# Mutating a nanobody against a BrnT family toxin

The target is a bacterial BrnT family toxin: MFYEWDDSKAQVNAIKHGVEFKKIGQFDWDTAVVDLDHRKDFVESRYIAAGYIKDRLHIAVFTIRDENVSLIGLLKANSREIKRYEKKT

The starting nanobody, numbered sequentially along its chain: QVQLQESGGGLVQAGGSLRLSCAASGIDVSRSIAAWYRQTPGKQRERIAIIIQTGRTGYVDSVKGRFTISRDDAKNTMYLQMNSLIPEDTAVYYCNLVKLRRYRADNFWGRGTQVTVSS

Backbone model:
């Protein structure tokens, strides 16, 4: 058991951002930059990760539950996010 | 093979301090989401402090200002400095590292170290 998500959230994300949640299986965590998403990051912490799917930088919003990545959002990175990633790498 | 070893637990009087260590082998602490958890009998394990790859930290309210999570990348070791201890801090403390992979999160746990705070 590896990735999980709410199917209705996946549907909304696909309509809004044009990215299917299933693509998270191709996300390169080895070169990703991970940060905390929320100031209540502690109780139900959300993480934000900038990482590549193939040759395109994406932003993943997720939590970690019971050894699984629980995906909340997945979108192509905008130019600001790309510049931020390049600065940190 | 990943191994996590906690140390530094023990018996301490209220108001005292302890420093817990978690030495890791087979996994880089600096490339992981690192956390301390604690558990009292009959309750679920509770995450109390986290340090992420960038060095940013987070704490539950009950320990904020008293506990400090840190790491030493050269020693591949995570720490929990516990000050102003109270009897309610009595628990088994566990270190936890999460390694994100292409298709899963790998979760690694230490065996735990007992902290007992006497009044």
């Amino acid at each position: 058991m590896f990735y999980e998500w709410d199917d209705s959230k996946a549907q909304v994300n696909a309509i809004k951002h044009g990215v299917e949640f299933k693509k998270i299986g191709q996300f390169d965590w080895d070169t990703a930059v991970v940060d905390l998403d929320h100031r209540k990051d502690f109780v139900e912490s959300r993480y934000i990760a900038a990482g590549y799917i193939k040759d395109r930088l994406h932003i993943a919003v997720f939590t970690i539950r019971d050894e699984n990545v629980s995906l909340i959002g997945l979108l192509k990175a905008n130019s600001r996010e790309i510049k931020r990633y390049e600065k940190k790498t | 093979q990943v191994q996590l070893q906690e140390s530094g637990g023990g018996l301490v009087q209220a108001g005292g301090s302890l420093r817990l260590s978690c030495a890791a082998s087979g996994i880089d602490v600096s490339r992981s989401i690192a956390a301390w958890y604690r558990q009292t009998p009959g309750k679920q394990r509770e995450r109390i402090a986290i340090i992420i790859q960038t060095g940013r930290t987070g704490y539950v309210d009950s320990v904020k200002g008293r506990f400090t999570i840190s790491r030493d990348d050269a020693k591949n070791t995570m720490y929990l400095q516990m000050n102003s201890l109270i009897p309610e801090d009595t628990a088994v403390y566990y270190c936890n590292l999460v390694k994100l992979r292409r298709y899963r999160a790998d979760n690694f746990w230490g065996r735990g170290t007992q902290v007992t705070v006497s009044s």

All structures and binding outcomes described here are computed predictions rather than measurements.

## Step 1: R56->G

The R56->G variant is predicted to bind about as well as the starting design. In the binder's CDR2, R56 lies against target D35 and forms a salt bridge with it, whereas glycine only grazes target L36. Binder T54 picks up a hydrogen bond to D35, which may compensate. The starting design remains the current lead.

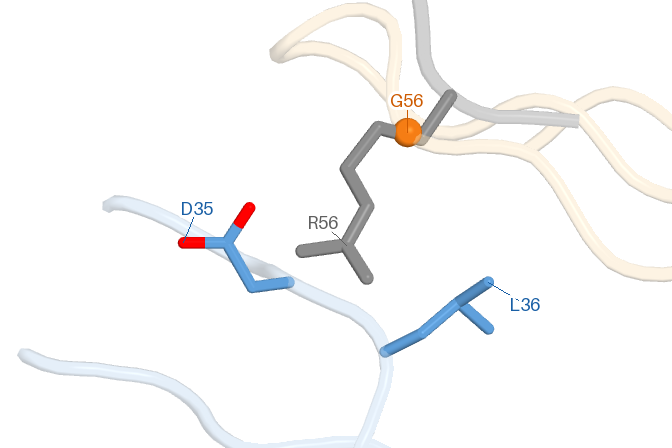
R56->G beside target D35 and L36, with the old side chain in gray, the new residue in orange and the target's residues in blue. Here and below, any dashes link polar atoms that lie close in one sampled model; only those that persist from model to model count as bonds in the text.

## Step 2: L100->W

L100->W seems to leave predicted affinity intact. Both side chains at this CDR3 position rest on the aromatic target residues W29 and F62. With tryptophan the pose shifts: binder R102 gains a salt bridge to target D28, while binder V60 leaves target F42. Such gains and losses may cancel, and leucine is kept.

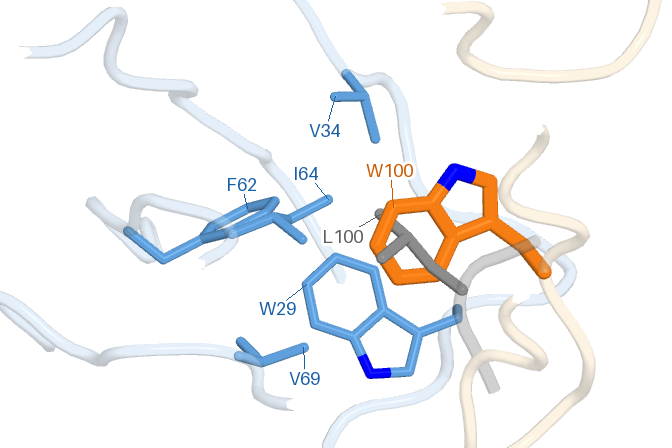
L100->W among target W29, V34, F62, I64 and V69.

## Step 3: R56->K, G58->K and R104->M

Together, R56->K, G58->K and R104->M are predicted to be detrimental to binding relative to the current lead. Beforehand, binder R56 pairs with target D35, G58 in CDR2 brushes target F42, and R104 in CDR3 rests on target F2. The variant cannot be placed reliably, so contacts do not explain the loss, and it is discarded.

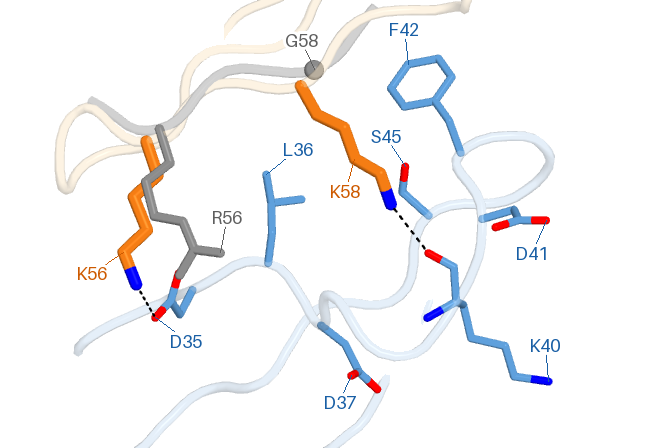
R56->K and G58->K near target D35, L36 and F42.

## Step 4: Y59->N, L100->A and R104->T

As a result of Y59->N, L100->A and R104->T, much predicted affinity is lost. In the current lead, Y59 in CDR2 hardly reaches target F42, L100 sits on target W29 and F62, and R104 meets target F2. Alanine might leave the aromatic pair poorly covered, but no dependable pose emerges and no single mutation can be blamed. None is retained.

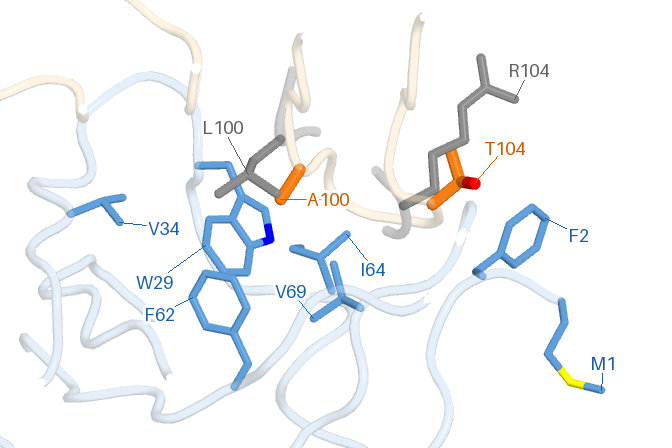
L100->A and R104->T with target F2, W29 and F62.

## Step 5: Y59->T, R101->L and Y103->L

Modelled binding under Y59->T, R101->L and Y103->L is impaired. Of the original binder residues, only Y103 in CDR3 makes substantial contact, with target F2. Y59 skims target F42, and R101 skims target Y3 and W29. The variant's placement is too uncertain to reveal a cause, and the current lead stands.

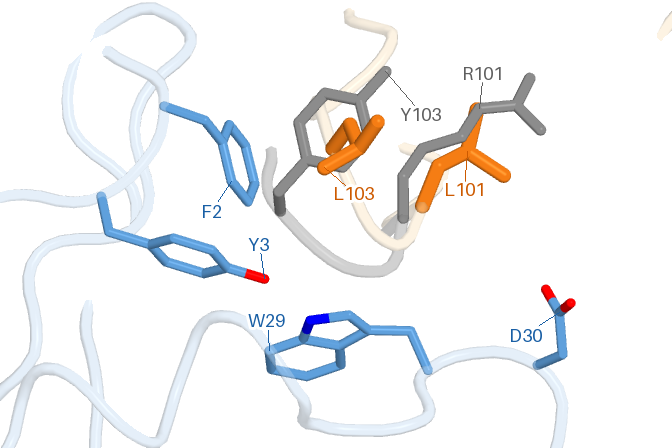
R101->L and Y103->L near target F2, Y3, W29 and D30.

## Step 6: A105->I

For mutant A105->I, predicted binding is greatly enhanced. Alanine at this CDR3 position scarcely reaches target E67 and V69, while isoleucine fits against target F2, I64, E67 and N68. The larger, branched side chain probably fills vacant space and buries nonpolar surface. Elsewhere, binder T54 gains a hydrogen bond to target D35, and binder R101 a salt bridge to target D30. This variant becomes the current lead.

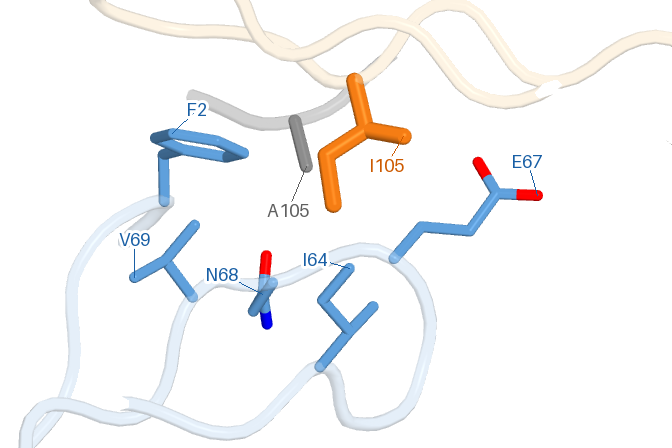
A105->I among target F2, I64, E67, N68 and V69.

## Step 7: R56->K, T57->A and I105->W

The variant with R56->K, T57->A and I105->W, set against the current lead, is predicted to be a far weaker binder. Before mutation, binder R56 engages target D35, L36 and H38, its neighbor T57 makes only glancing contact, and I105 occupies the site by target I64. Tryptophan may be too bulky there, but with no reliable pose its effect cannot be separated from the CDR2 changes. All are dropped.

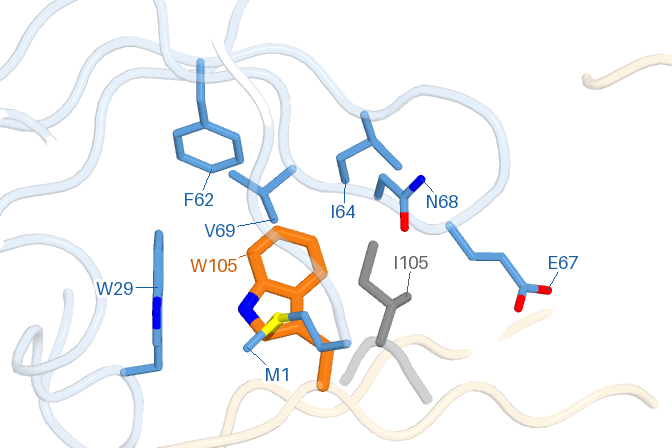
I105->W near target M1, I64, E67 and N68.

## Step 8: G58->D, R101->P and Y103->W

G58->D, R101->P and Y103->W seem to diminish predicted affinity sharply. In the current lead, G58 lies near target L36 and F42, R101 pairs with target D30, and Y103 rests on target Y3 and G25. Proline cannot form that salt bridge and restricts the backbone, while aspartate brings charge toward nonpolar groups. Either could matter, but the variant has no trustworthy pose and is set aside.

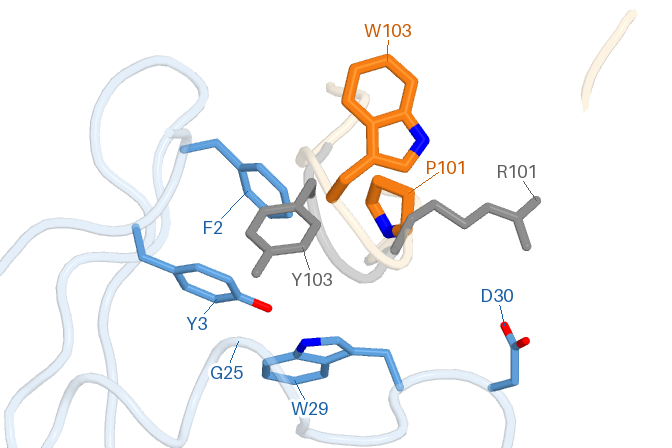
Y103->W and R101->P with target Y3, G25, W29 and D30.

## Step 9: R102->N, Y103->R and R104->G

R102->N, Y103->R and R104->G are expected to be beneficial for binding relative to the current lead. In CDR3, R102 touches target G25 and bonds through its backbone to target Y3. N102 instead hydrogen bonds to target D28 and D30 and to the backbone of target W29, while its own backbone pairs with that of target M1. A short amide, able to donate and accept hydrogen bonds, plausibly suits this acidic loop.

Binder position 103 gives up its packing on target Y3 and G25, and both R103 and G104 merely brush target M1. Binder L100 and I105 now pack against M1, although the salt bridge from binder R101 is lost. The credit belongs to the mutations jointly, and all three are carried forward.

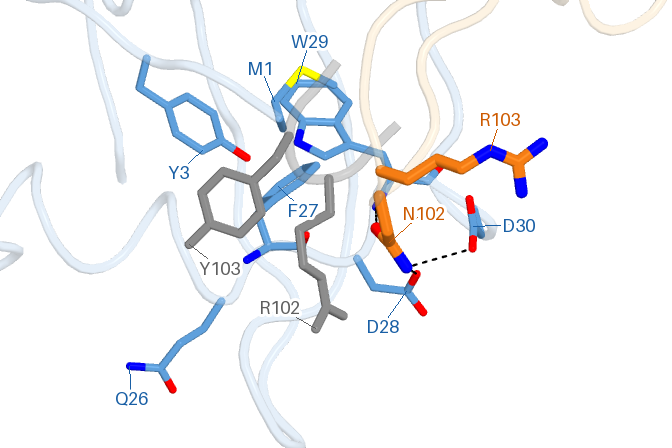
R102->N and Y103->R beside target M1, D28, W29 and D30.

## Step 10: N102->R, R103->S and G104->A

As a result of N102->R, R103->S and G104->A, a great deal of computed affinity is lost. Arginine replaces the hydrogen bond network of binder N102 with faint contacts along the target loop, while positions 103 and 104 make little contact before or after. Binder R47 and I50 also lose their packing on target F42. The missing network is a likely contributor, though replacing flexible glycine may matter too. The current lead is unchanged.

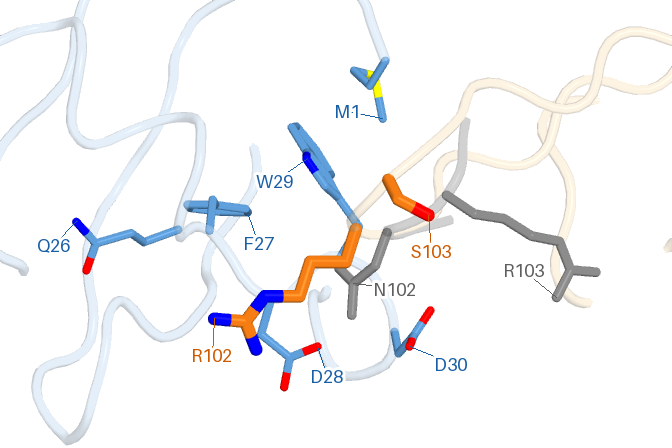
N102->R and R103->S near target M1, D28, W29 and D30.

## Step 11: I52->A

Predicted binding under I52->A is improved. Alanine in CDR2 keeps the contacts that isoleucine makes with target D35 and L36. Meanwhile, binder Q53 gains a main-chain hydrogen bond with target V34, and binder I33 packs against that same valine. The smaller side chain apparently lets CDR2 settle closer to the target strand. A52 joins the current lead.

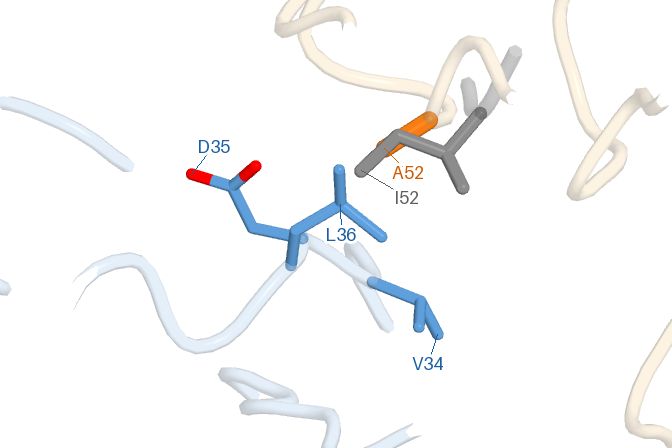
I52->A against target V34, D35 and L36.

## Step 12: I105->G

For mutant I105->G, modelled binding is diminished. Glycine makes a main-chain hydrogen bond with target M1 but surrenders the side-chain packing on target M1, I64, E67 and N68. In the binder framework, R47 also loses hydrogen bonds to target F42, S45 and Y47. New contacts elsewhere appear not to compensate, and isoleucine stays.

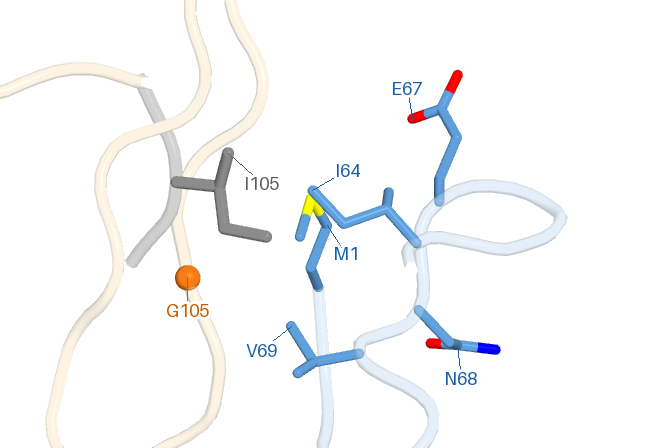
I105->G with target M1, I64, E67 and N68.

## Step 13: I105->Y

The I105->Y variant, set against the current lead, is a weaker binder in the prediction. Tyrosine still meets target M1, I64 and E67 but misses N68, and binder N102 loses its main-chain bond with target M1. The long, flat side chain may fit less well and disturb the neighboring backbone. It is not adopted.

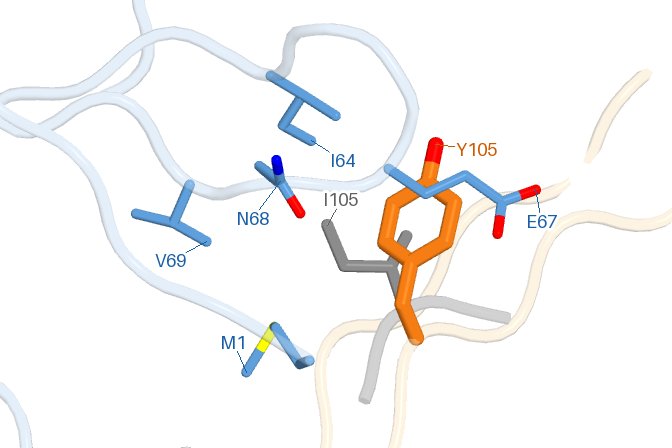
I105->Y among target M1, I64, E67 and N68.

## Step 14: I50->L

I50->L seems to leave computed affinity intact. Both isomers at this CDR2 position cover target L36 and F42. Leucine also reaches target Y47, while binder A52 loses contact with target L36. This hydrophobic patch appears to accept either shape, and the current lead keeps I50.

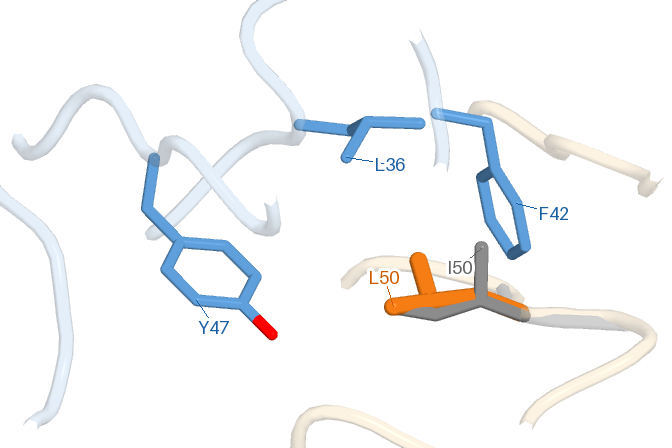
I50->L against target L36, F42 and Y47.

## Step 15: Q53->N

Q53->N is expected to be detrimental to binding relative to the current lead. Glutamine in CDR2 rests on target V33 and bonds to the backbone of target V34 through both its side chain and its main chain. Asparagine touches V34 and keeps a side-chain bond, but loses the main-chain pairing and the V33 contact. Being one methylene shorter, it may be unable to satisfy both bonds at once. Q53 is retained.

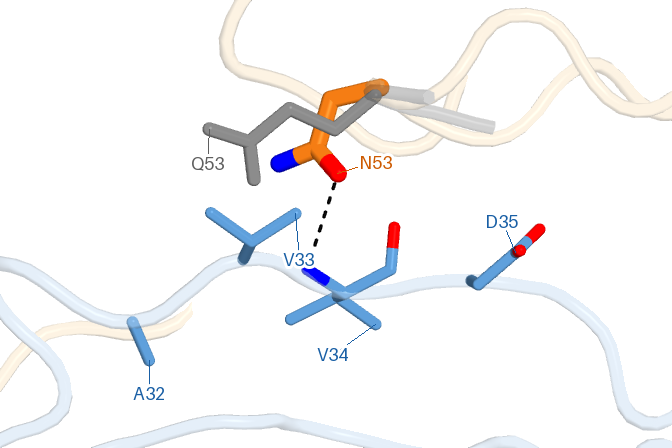
Q53->N beside target A32, V33, V34 and D35.

## Step 16: L100->M

As a result of L100->M, predicted affinity is neither appreciably gained nor lost. Methionine keeps leucine's contacts with target W29 and F62 but not those with target M1 and I64. As with tryptophan, covering the aromatic pair seems sufficient. Leucine remains.

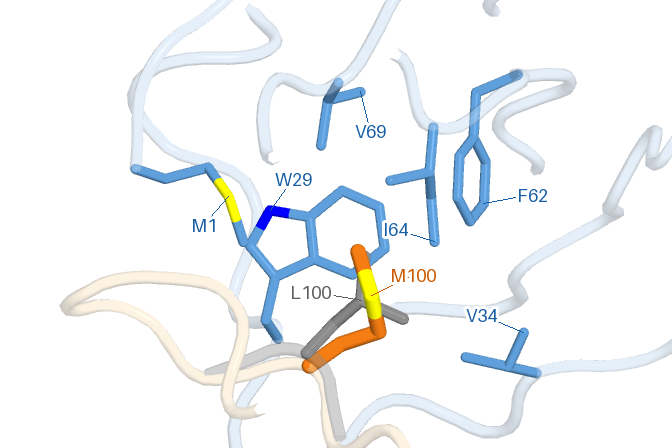
L100->M among target M1, W29, F62 and I64.

## What the target asks of a binder

The best design carries I52->A, R102->N, Y103->R, R104->G and A105->I. It is predicted to bind far better than the starting nanobody, with a confidently modelled interface.

Its sequence is: QVQLQESGGGLVQAGGSLRLSCAASGIDVSRSIAAWYRQTPGKQRERIAIIAQTGRTGYVDSVKGRFTISRDDAKNTMYLQMNSLIPEDTAVYYCNLVKLRNRGIDNFWGRGTQVTVSS

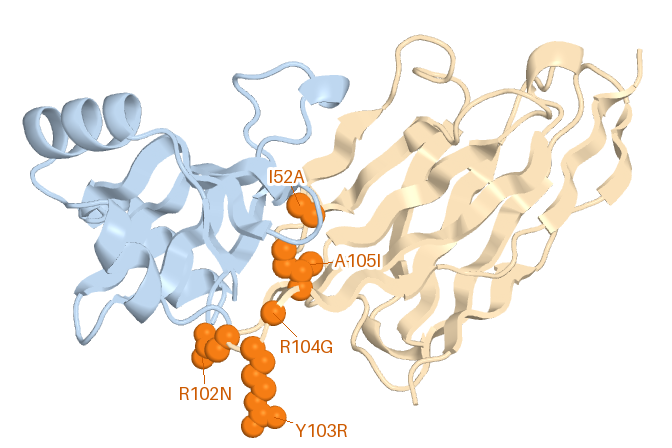
The final complex, with the target in pale blue, the binder in pale orange and the side chains that differ from the start as orange spheres.

In CDR3, the predictions favor a sizeable hydrophobic residue at 100, over target W29 and F62, where leucine, methionine and tryptophan fare alike. Position 105, by target M1 and I64, is more selective, preferring isoleucine to alanine, glycine or tyrosine. Between them, N102, accompanied by R103 and G104, supplies hydrogen bonds to the target loop from D28 to D30.

In CDR2, they favor a small residue at 52 and glutamine at 53, allowing backbone pairing with target V34, and an aliphatic residue at 50 over target L36 and F42. Binder T54 and R56 engage target D35, although the salt bridge is dispensable in the starting design. Framework R47 and V60 flank target F42, and I33 in CDR1 meets target V34 and Y47, but alternatives at these positions are untested.

The predictions argue against shortening Q53, restoring isoleucine at 52, or placing a tiny or aromatic residue at 105. Alanine at 100, proline at 101, lysine at 56 and charge at 58 also warrant caution, though each appears only alongside other mutations.